The target is a putative ankyrin repeat protein from Smittium culicis, possibly a single domain of it. Its site is a largely helical surface, where aromatic and aliphatic side chains lie among polar loops. The binder is a 68-residue miniprotein that faces it mainly with four strands.

Target sequence: MALILKIEKFSLSELNKFLLKACSSGRLEIVKEIVKAGAEIDHNKNLPIAKACKSGSFELVSWLHSNGADLIDPKSKCFYYSCSSHNFGLVVLMTSYGYKLTKGHNEYYKNCVSVFTKLDKH

Starting binder: QPLPREERVRRGRRRNPDDGTLRDYEERAVLQQDRDGQWDVRHYRLRIRDAATGEVLLEFRARFPPPQ

Predicted starting complex, target first:
Amino acid sequence: MALILKIEKFSLSELNKFLLKACSSGRLEIVKEIVKAGAEIDHNKNLPIAKACKSGSFELVSWLHSNGADLIDPKSKCFYYSCSSHNFGLVVLMTSYGYKLTKGHNEYYKNCVSVFTKLDKH
Amino acid sequence: QPLPREERVRRGRRRNPDDGTLRDYEERAVLQQDRDGQWDVRHYRLRIRDAATGEVLLEFRARFPPPQ
């Protein structure tokens, strides 16, 4: 794989920067290659998975969590980014893994449910 | 005695940013009202398909409360 060989020439710091950019773009296949090359999947307090939540890619978020990122870290912005990307599946995924909704989170959750229920008339 | 319960289906199409191919998203949810009139999720399924082939690429299911 020619891409893997090129990535292996980069420092850890460069690989971690590439990881954040790929996560922000929702590019799962590129993310897989960067992590395989040695990037830290939980870099900067799980910022990669938070960026993936912002991208709205369920596939990428699910993969990152299964491969060592912490989707339900209460200090991350994963919940707020999942809500802002309008991806109901990410919100459900977080709660299914045990993410605890506080009073402040409950209004964001209710808004996501409301948007979902309004679309069923189509 | 049972509080109101509804099923919702939402469908969408989204481009895969890796290669530009289209994916079909289907979400099915069972929602139930609590005593305050607020809707909450009891069962959720997400299915993602390749739009050209119909192949299921990913399926996710969740129940609330979770089974023991």
């Amino acid at each position: 794989m020619a891409l893997i060989l090129k990535i292996e020439k980069f420092s850890l710091s460069e690989l971690n920067k590439f990881l954040l950019k790929a996560c922000s773009s929702g590019r799962l296949e590129i993310v897989k290659e960067i992590v395989k090359a040695g990037a830290e999947i939980d870099h900067n307090k799980n910022l990669p998975i938070a960026k993936a939540c912002k991208s709205g890619s369920f596939e990428l978020v699910s993969w990152l969590h299964s491969n060592g990122a912490d989707l339900i870290d209460p200090k991350s912005k994963c919940f707020y980014y999942s809500c802002s990307s309008h991806n109901f599946g990410l919100v459900v995924l977080m709660t299914s893994y045990g993410y605890k909704l506080t009073k402040g989170h409950n209004e964001y959750y209710k808004n996501c449910v409301s948007v979902f229920t309004k679309l069923d008339k189509h | 005695q049972p509080l109101p319960r509804e099923e919702r289906v939402r469908r969408g199409r989204r481009r895969n940013p890796d290669d530009g191919t289209l994916r079909d998203y289907e979400e099915r949810a069972v929602l139930q009202q609590d005593r305050d009139g607020q809707w909450d999720v009891r069962h959720y399924r997400l299915r993602i398909r390749d739009a050209a082939t119909g192949e299921v690429l990913l399926e996710f299911r969740a129940r609330f409360p979770p089974p023991q």

All structures and outcomes here are model predictions, and none comes from an experiment. Each step makes substitutions in the incumbent, the best binder so far, and is judged against it.

## Step 1: Asp40Trp and Leu46Phe

In the binder's third strand, Asp40 hydrogen-bonds to target Tyr109, and Leu46 rests on target Phe58. Do Asp40Trp and Leu46Phe compromise predicted binding?

Yes, severely. The model cannot place the variant reliably, and the incumbent stays. Both side chains grow, so crowding is plausible, but either could be responsible.

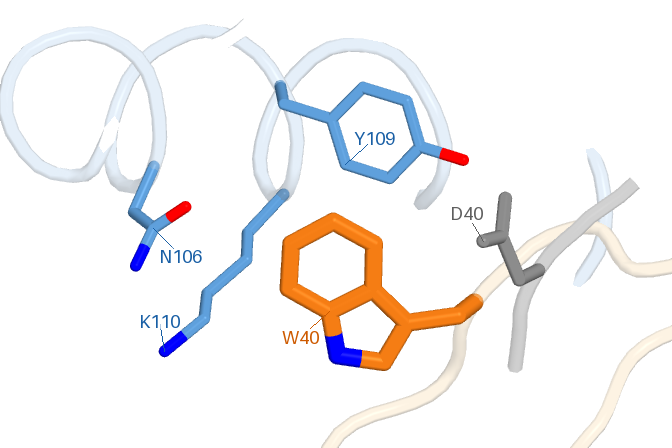
Asp40Trp with target Asn106, Tyr109 and Lys110; in the close-ups, the old side chain is gray, the new one orange and the target's residues blue. Each close-up shows one of several predicted models, with close polar atoms joined by dashes; the description keeps to bonds found in a majority of the models.

## Step 2: Glu27Lys and Gln38Leu

Binder Glu27, in the second strand, lies against target Phe116, while Gln38, in the third, touches target Lys110. Is Glu27Lys with Gln38Leu a predicted gain, a loss or neutral?

A large loss, with no dependable binding mode. Reversing a charge and removing a polar group could each do harm, and this step cannot separate them.

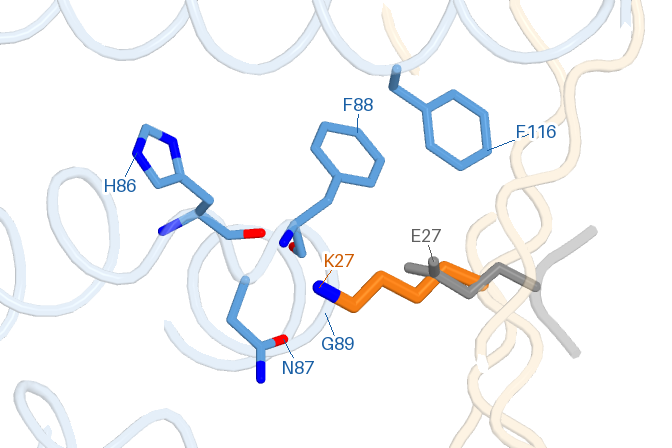
Glu27Lys, laid onto the earlier design's pose, near target His86, Phe88 and Phe116.

## Step 3: Trp39Glu

Binder Trp39, in the third strand, only grazes target Val113. If the budget covers only variants predicted to bind better, does Trp39Glu qualify?

It does not: predicted binding falls sharply, and the placement becomes uncertain. So light a contact hardly explains this. The ring may support the binder's own sheet, or a carboxylate may be unwelcome beside a nonpolar surface.

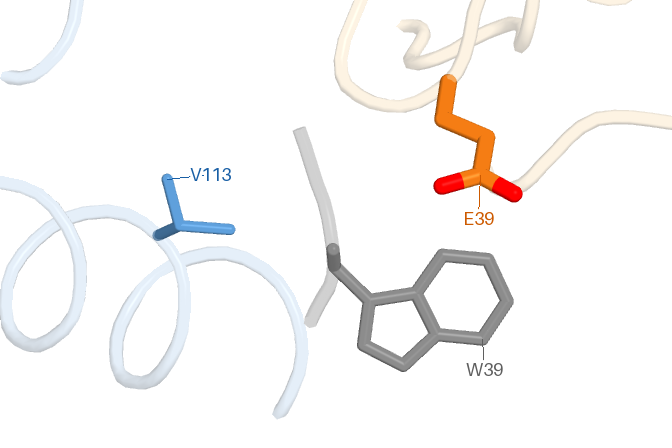
Trp39Glu, laid onto the earlier design's pose, with target Val113.

## Step 4: Arg14Trp

From the binder's first strand, Arg14 hydrogen-bonds to the backbone of target Ser55 and Gly56. Does Arg14Trp improve predicted recognition of the target?

No, it becomes far worse, and no clear arrangement emerges. These exposed backbone groups probably suit a flexible polar side chain better than a rigid, mostly nonpolar ring.

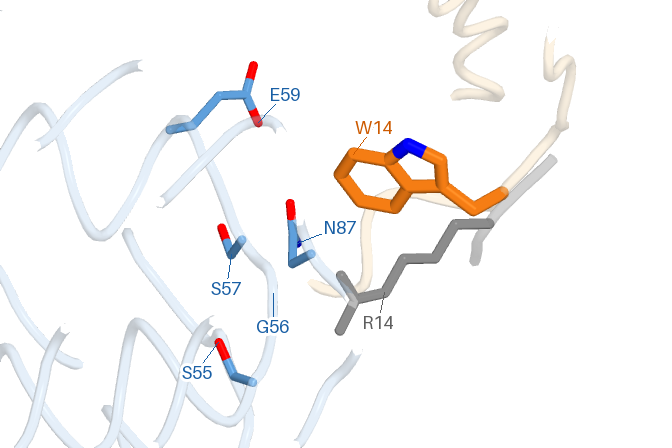
Arg14Trp with target Ser55, Gly56 and neighbouring residues.

## Step 5: Arg10Met and Phe64Gln

Binder Arg10, in the first strand, touches target Phe116 and Leu119. Phe64, in the fourth, covers target Val92, Thr95 and Ser96. Do Arg10Met and Phe64Gln weaken modelled binding?

No, the variant roughly matches the incumbent, which stays. Met10 keeps the Phe116 contact, perhaps by mimicking arginine's aliphatic stem, and Gln64 trades packing for a hydrogen bond to Thr95. Both may be tolerated, or their effects may cancel.

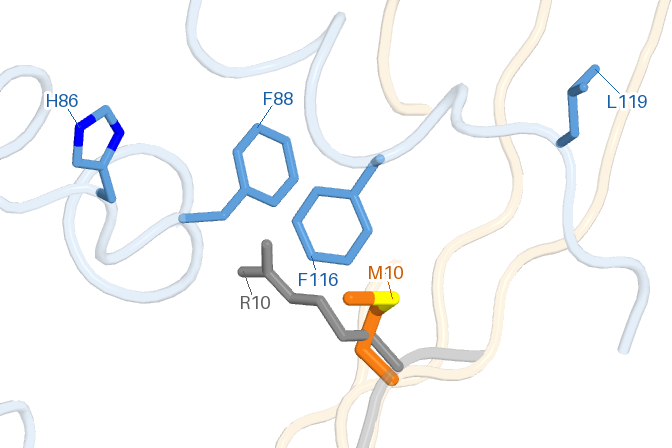
Arg10Met with target His86, Phe88, Phe116 and Leu119.

## Step 6: Ile48Met

Binder Ile48, in the third strand, sits against target Glu59. For predicted binding, is Ile48Met a gain, a loss or neutral?

A loss. Met48 still touches Glu59, while other contacts shuffle: binder Tyr25 gains target Phe58, for example, and binder Leu58 loses Glu59. The contacts offer no clear cause, though branched isoleucine may brace the strand better.

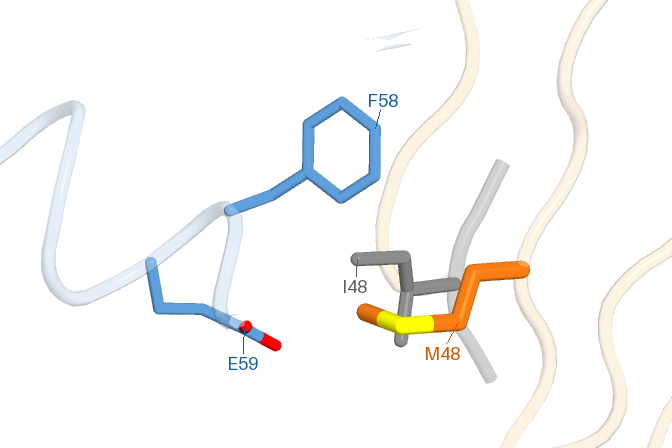
Ile48Met with target Phe58 and Glu59.

## Step 7: Val41Glu

Binder Val41, in the third strand, meets the ring of target Phe88. Does Val41Glu earn a place in a budget reserved for predicted improvements?

No. Predicted binding drops steeply, and the model finds no convincing placement. Pressing a charge against an aromatic patch probably costs it water without supplying a partner.

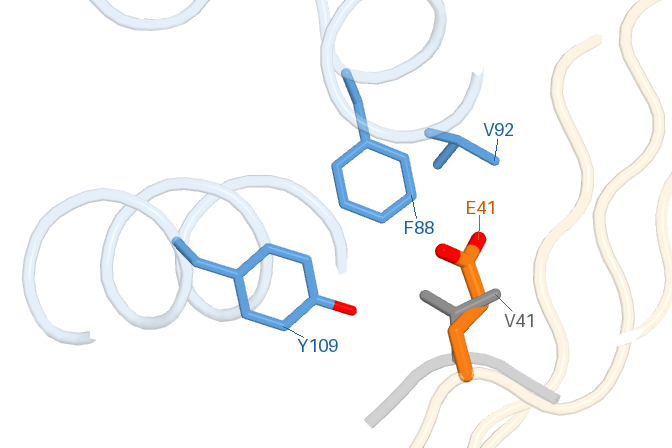
Val41Glu, laid onto the earlier design's pose, with target Phe88, Val92 and Tyr109.

## Step 8: Glu27Arg

Binder Glu27 lies against target Phe116. Does Glu27Arg, on its own, give better predicted recognition?

No, it is far worse, with no trustworthy binding mode. Both lysine and arginine have now appeared here in poor variants. The Phe116 contact does not explain why, but glutamate may help balance the binder's arginine-rich sheet.

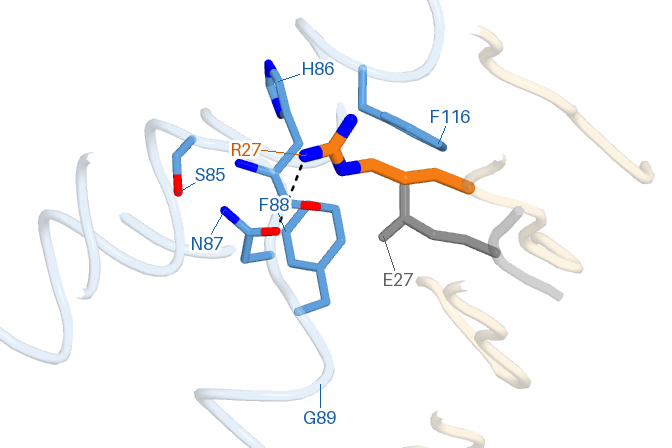
Glu27Arg near target His86, Phe88 and Phe116.

## Step 9: Arg8Ser and Asp18Glu

Binder Arg8, in the first strand, leans on target Phe116 and Thr117. Asp18, in a loop, touches target Arg27 and hydrogen-bonds to the backbone of target Leu28 and Glu29, despite Glu29's like charge. Do Arg8Ser and Asp18Glu compromise predicted binding?

Yes, they do. Ser8 gains a hydrogen bond to the Phe116 backbone but loses Thr117. Glu18 keeps the bond to Leu28 and loses that to Glu29. Short aspartate may cap this helix end better, although the loss of arginine's reach could equally be the cause.

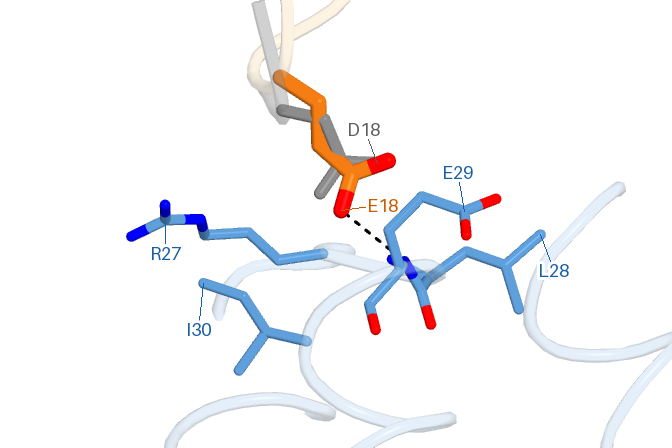
Asp18Glu with target Arg27, Leu28, Glu29 and Ile30.

## Step 10: Phe60Leu and Pro66Ala

Binder Phe60, in the fourth strand, contacts target Phe58, Val92 and Leu93. Pro66, in the tail, makes no lasting contact. Is Phe60Leu with Pro66Ala a computed gain, a loss or neutral?

A gain, and both substitutions pass into the new incumbent. Leu60 keeps Phe58 and Leu93 but releases Val92, while Ala66 stays clear of the target. Elsewhere, binder Arg8 reaches target Lys121, Arg10 moves from Phe116 to Val115, and Leu31 picks up Phe116. A smaller side chain or a freer tail may let the sheet settle differently; neither can claim the credit alone.

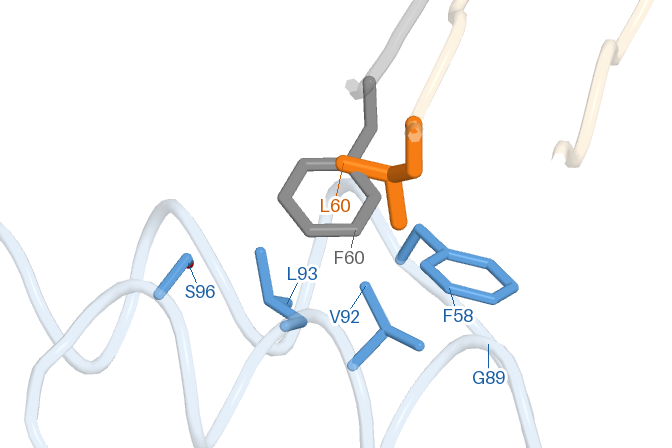
Phe60Leu with target Phe58, Val92, Leu93 and nearby residues.

## Step 11: Arg23Asn

Binder Arg23, in the second strand, forms a salt bridge with target Glu59. With funds only for predicted improvements, does Arg23Asn qualify?

It does: predicted binding rises, and this variant becomes the incumbent. Asn23 has no persistent target contact, but binder Pro17 gains a backbone hydrogen bond to target Arg27. An exposed salt bridge can be worth little, and releasing this one may let the neighbouring loop seat better.

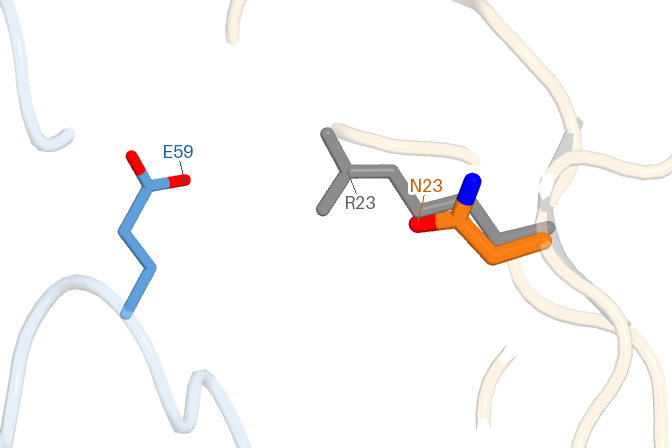
Arg23Asn with target Glu59.

## Step 12: Arg10Leu and Arg14Leu

In this incumbent, binder Arg10 hydrogen-bonds to the backbone of target His86 and touches Val115 and Leu119. Arg14 now only brushes target Ser55 and Gly56. Do Arg10Leu and Arg14Leu improve modelled recognition?

No, it worsens greatly, and the binder's position becomes uncertain. Leucine side chains cannot hydrogen-bond, and they make this strand greasier. The poor result with Arg14Trp casts suspicion on position 14, but position 10 may contribute.

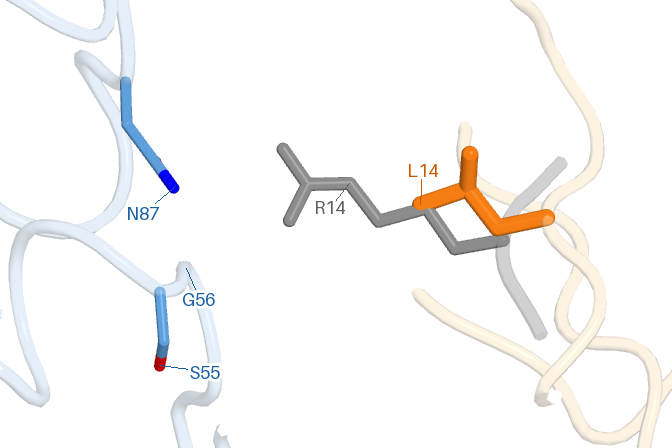
Arg14Leu, laid onto the earlier design's pose, with target Ser55, Gly56 and Asn87.

## Step 13: Ala62Pro

Binder Ala62, in the fourth strand, nestles against target Val92. Does Ala62Pro compromise predicted binding?

Yes, heavily. Pro62 still touches Val92, but binder Phe64 shifts from target Phe88 to Val92, and Arg14 gains a hydrogen bond to the target's Gly56 backbone. Proline lacks an amide hydrogen and restricts the backbone, so a distorted strand is the likely cause.

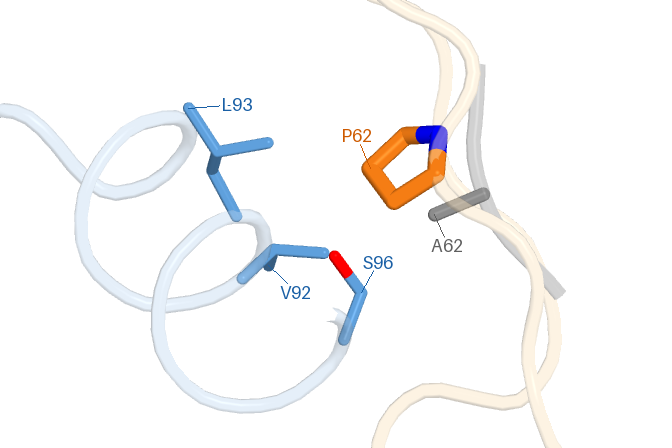
Ala62Pro, with the old binder laid onto the new pose, near target Val92, Leu93 and Ser96.

## Step 14: Arg10Ile and Val41Ile

Binder Arg10 bonds to the target's His86 backbone and touches Val115 and Leu119, while Val41 now contacts target Phe88 and Val113. Is Arg10Ile with Val41Ile a predicted gain, a loss or neutral?

A loss. Ile10 touches Val115 and Phe116 but gives up His86 and Leu119. Ile41 adds Phe116 to its contacts, and binder Leu31 loses target Thr117. Crowding around Phe116 or the missing hydrogen bond could be responsible.

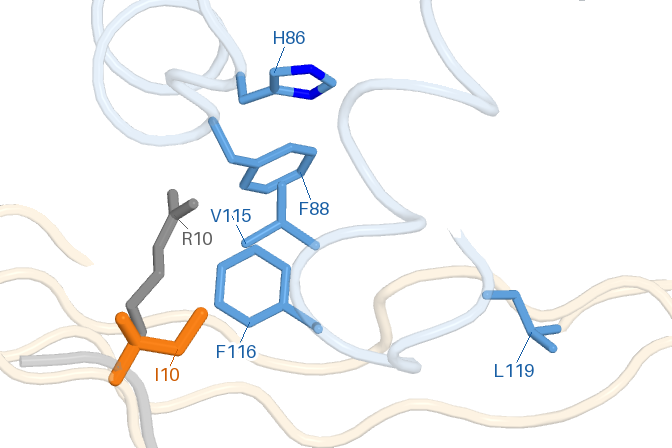
Arg10Ile with target His86, Phe88, Val115, Phe116 and Leu119.

## Step 15: Glu27Arg

Binder Glu27 still rests on target Phe116. In the present incumbent, does Glu27Arg merit a budget meant for predicted improvements?

It does not. Predicted binding again falls sharply, with no reliable placement. The same result in a different background strengthens the inference that positive charge is unsuitable here.

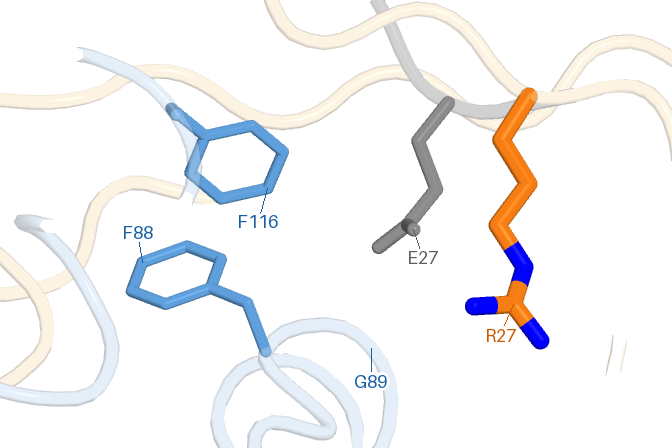
Glu27Arg, laid onto the earlier design's pose, with target Phe88, Gly89 and Phe116.

## Step 16: Asp40Leu and Leu60Phe

Binder Asp40 hydrogen-bonds to target Tyr109, and Leu60 touches target Phe58 and Leu93. Do Asp40Leu and Leu60Phe improve predicted recognition?

No, it is about unchanged, and the incumbent stays. Leu40 contacts Tyr109 without the hydrogen bond, and Phe60 regains Val92. The binder also shifts: its Glu6 forms a salt bridge with target Lys118, while its Tyr25 leaves Phe58. New contacts may offset lost ones, so the Tyr109 hydrogen bond appears dispensable in this setting.

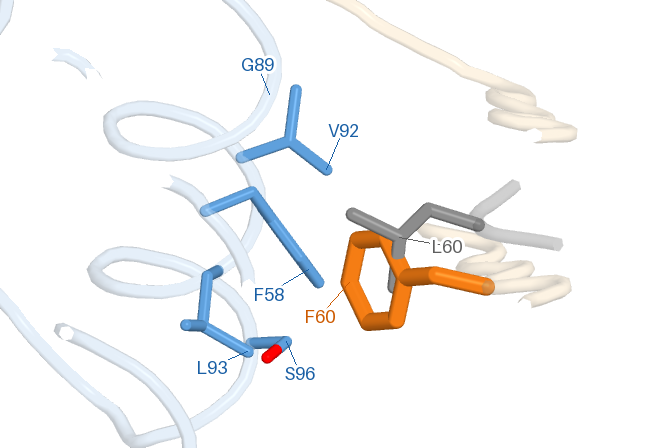
Leu60Phe with target Phe58, Val92, Leu93 and nearby residues.

## What the target wants

The best design comes from step 11 and carries Arg23Asn, Phe60Leu and Pro66Ala. It is predicted to bind far better than the start, and its interface is modelled with confidence.

Final binder: QPLPREERVRRGRRRNPDDGTLNDYEERAVLQQDRDGQWDVRHYRLRIRDAATGEVLLELRARFPAPQ

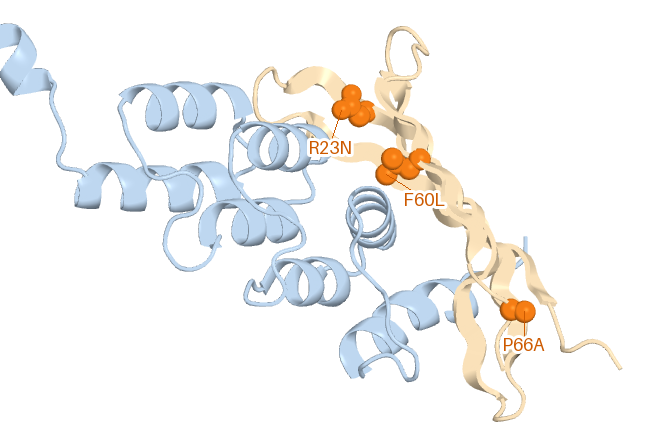
The final complex, with the target pale blue, the binder pale orange and the side chains that differ from the start as orange spheres.

The predictions favor a sheet that covers the target's hydrophobic patches with nonpolar and aromatic side chains. Binder Tyr25, Leu46, Ile48, Leu58 and Leu60 surround target Phe58. Binder Val41, Tyr44 and Phe64 meet target Phe88, and little Ala62 sits on Val92. Target Phe116 is covered by binder Arg8, Glu27, Ala29, Leu31 and Tyr44. Several of these positions are never varied, so their roles rest on modelled contacts alone.

Around these patches, the predictions favor polar groups that reach the target's backbone: binder Asp18 at Leu28 and Glu29, Arg10 at His86, and Arg8 at Leu119. They also favor keeping binder Arg14, Glu27, Trp39 and Ile48, and prefer asparagine at 23 to an arginine paired with target Glu59. Positions 10, 40, 60 and 64 show some latitude, though only in paired substitutions.

They argue against positive charge at binder position 27, glutamate at 39 or 41, a bulky hydrophobic residue at 14, methionine at 48 and proline at 62.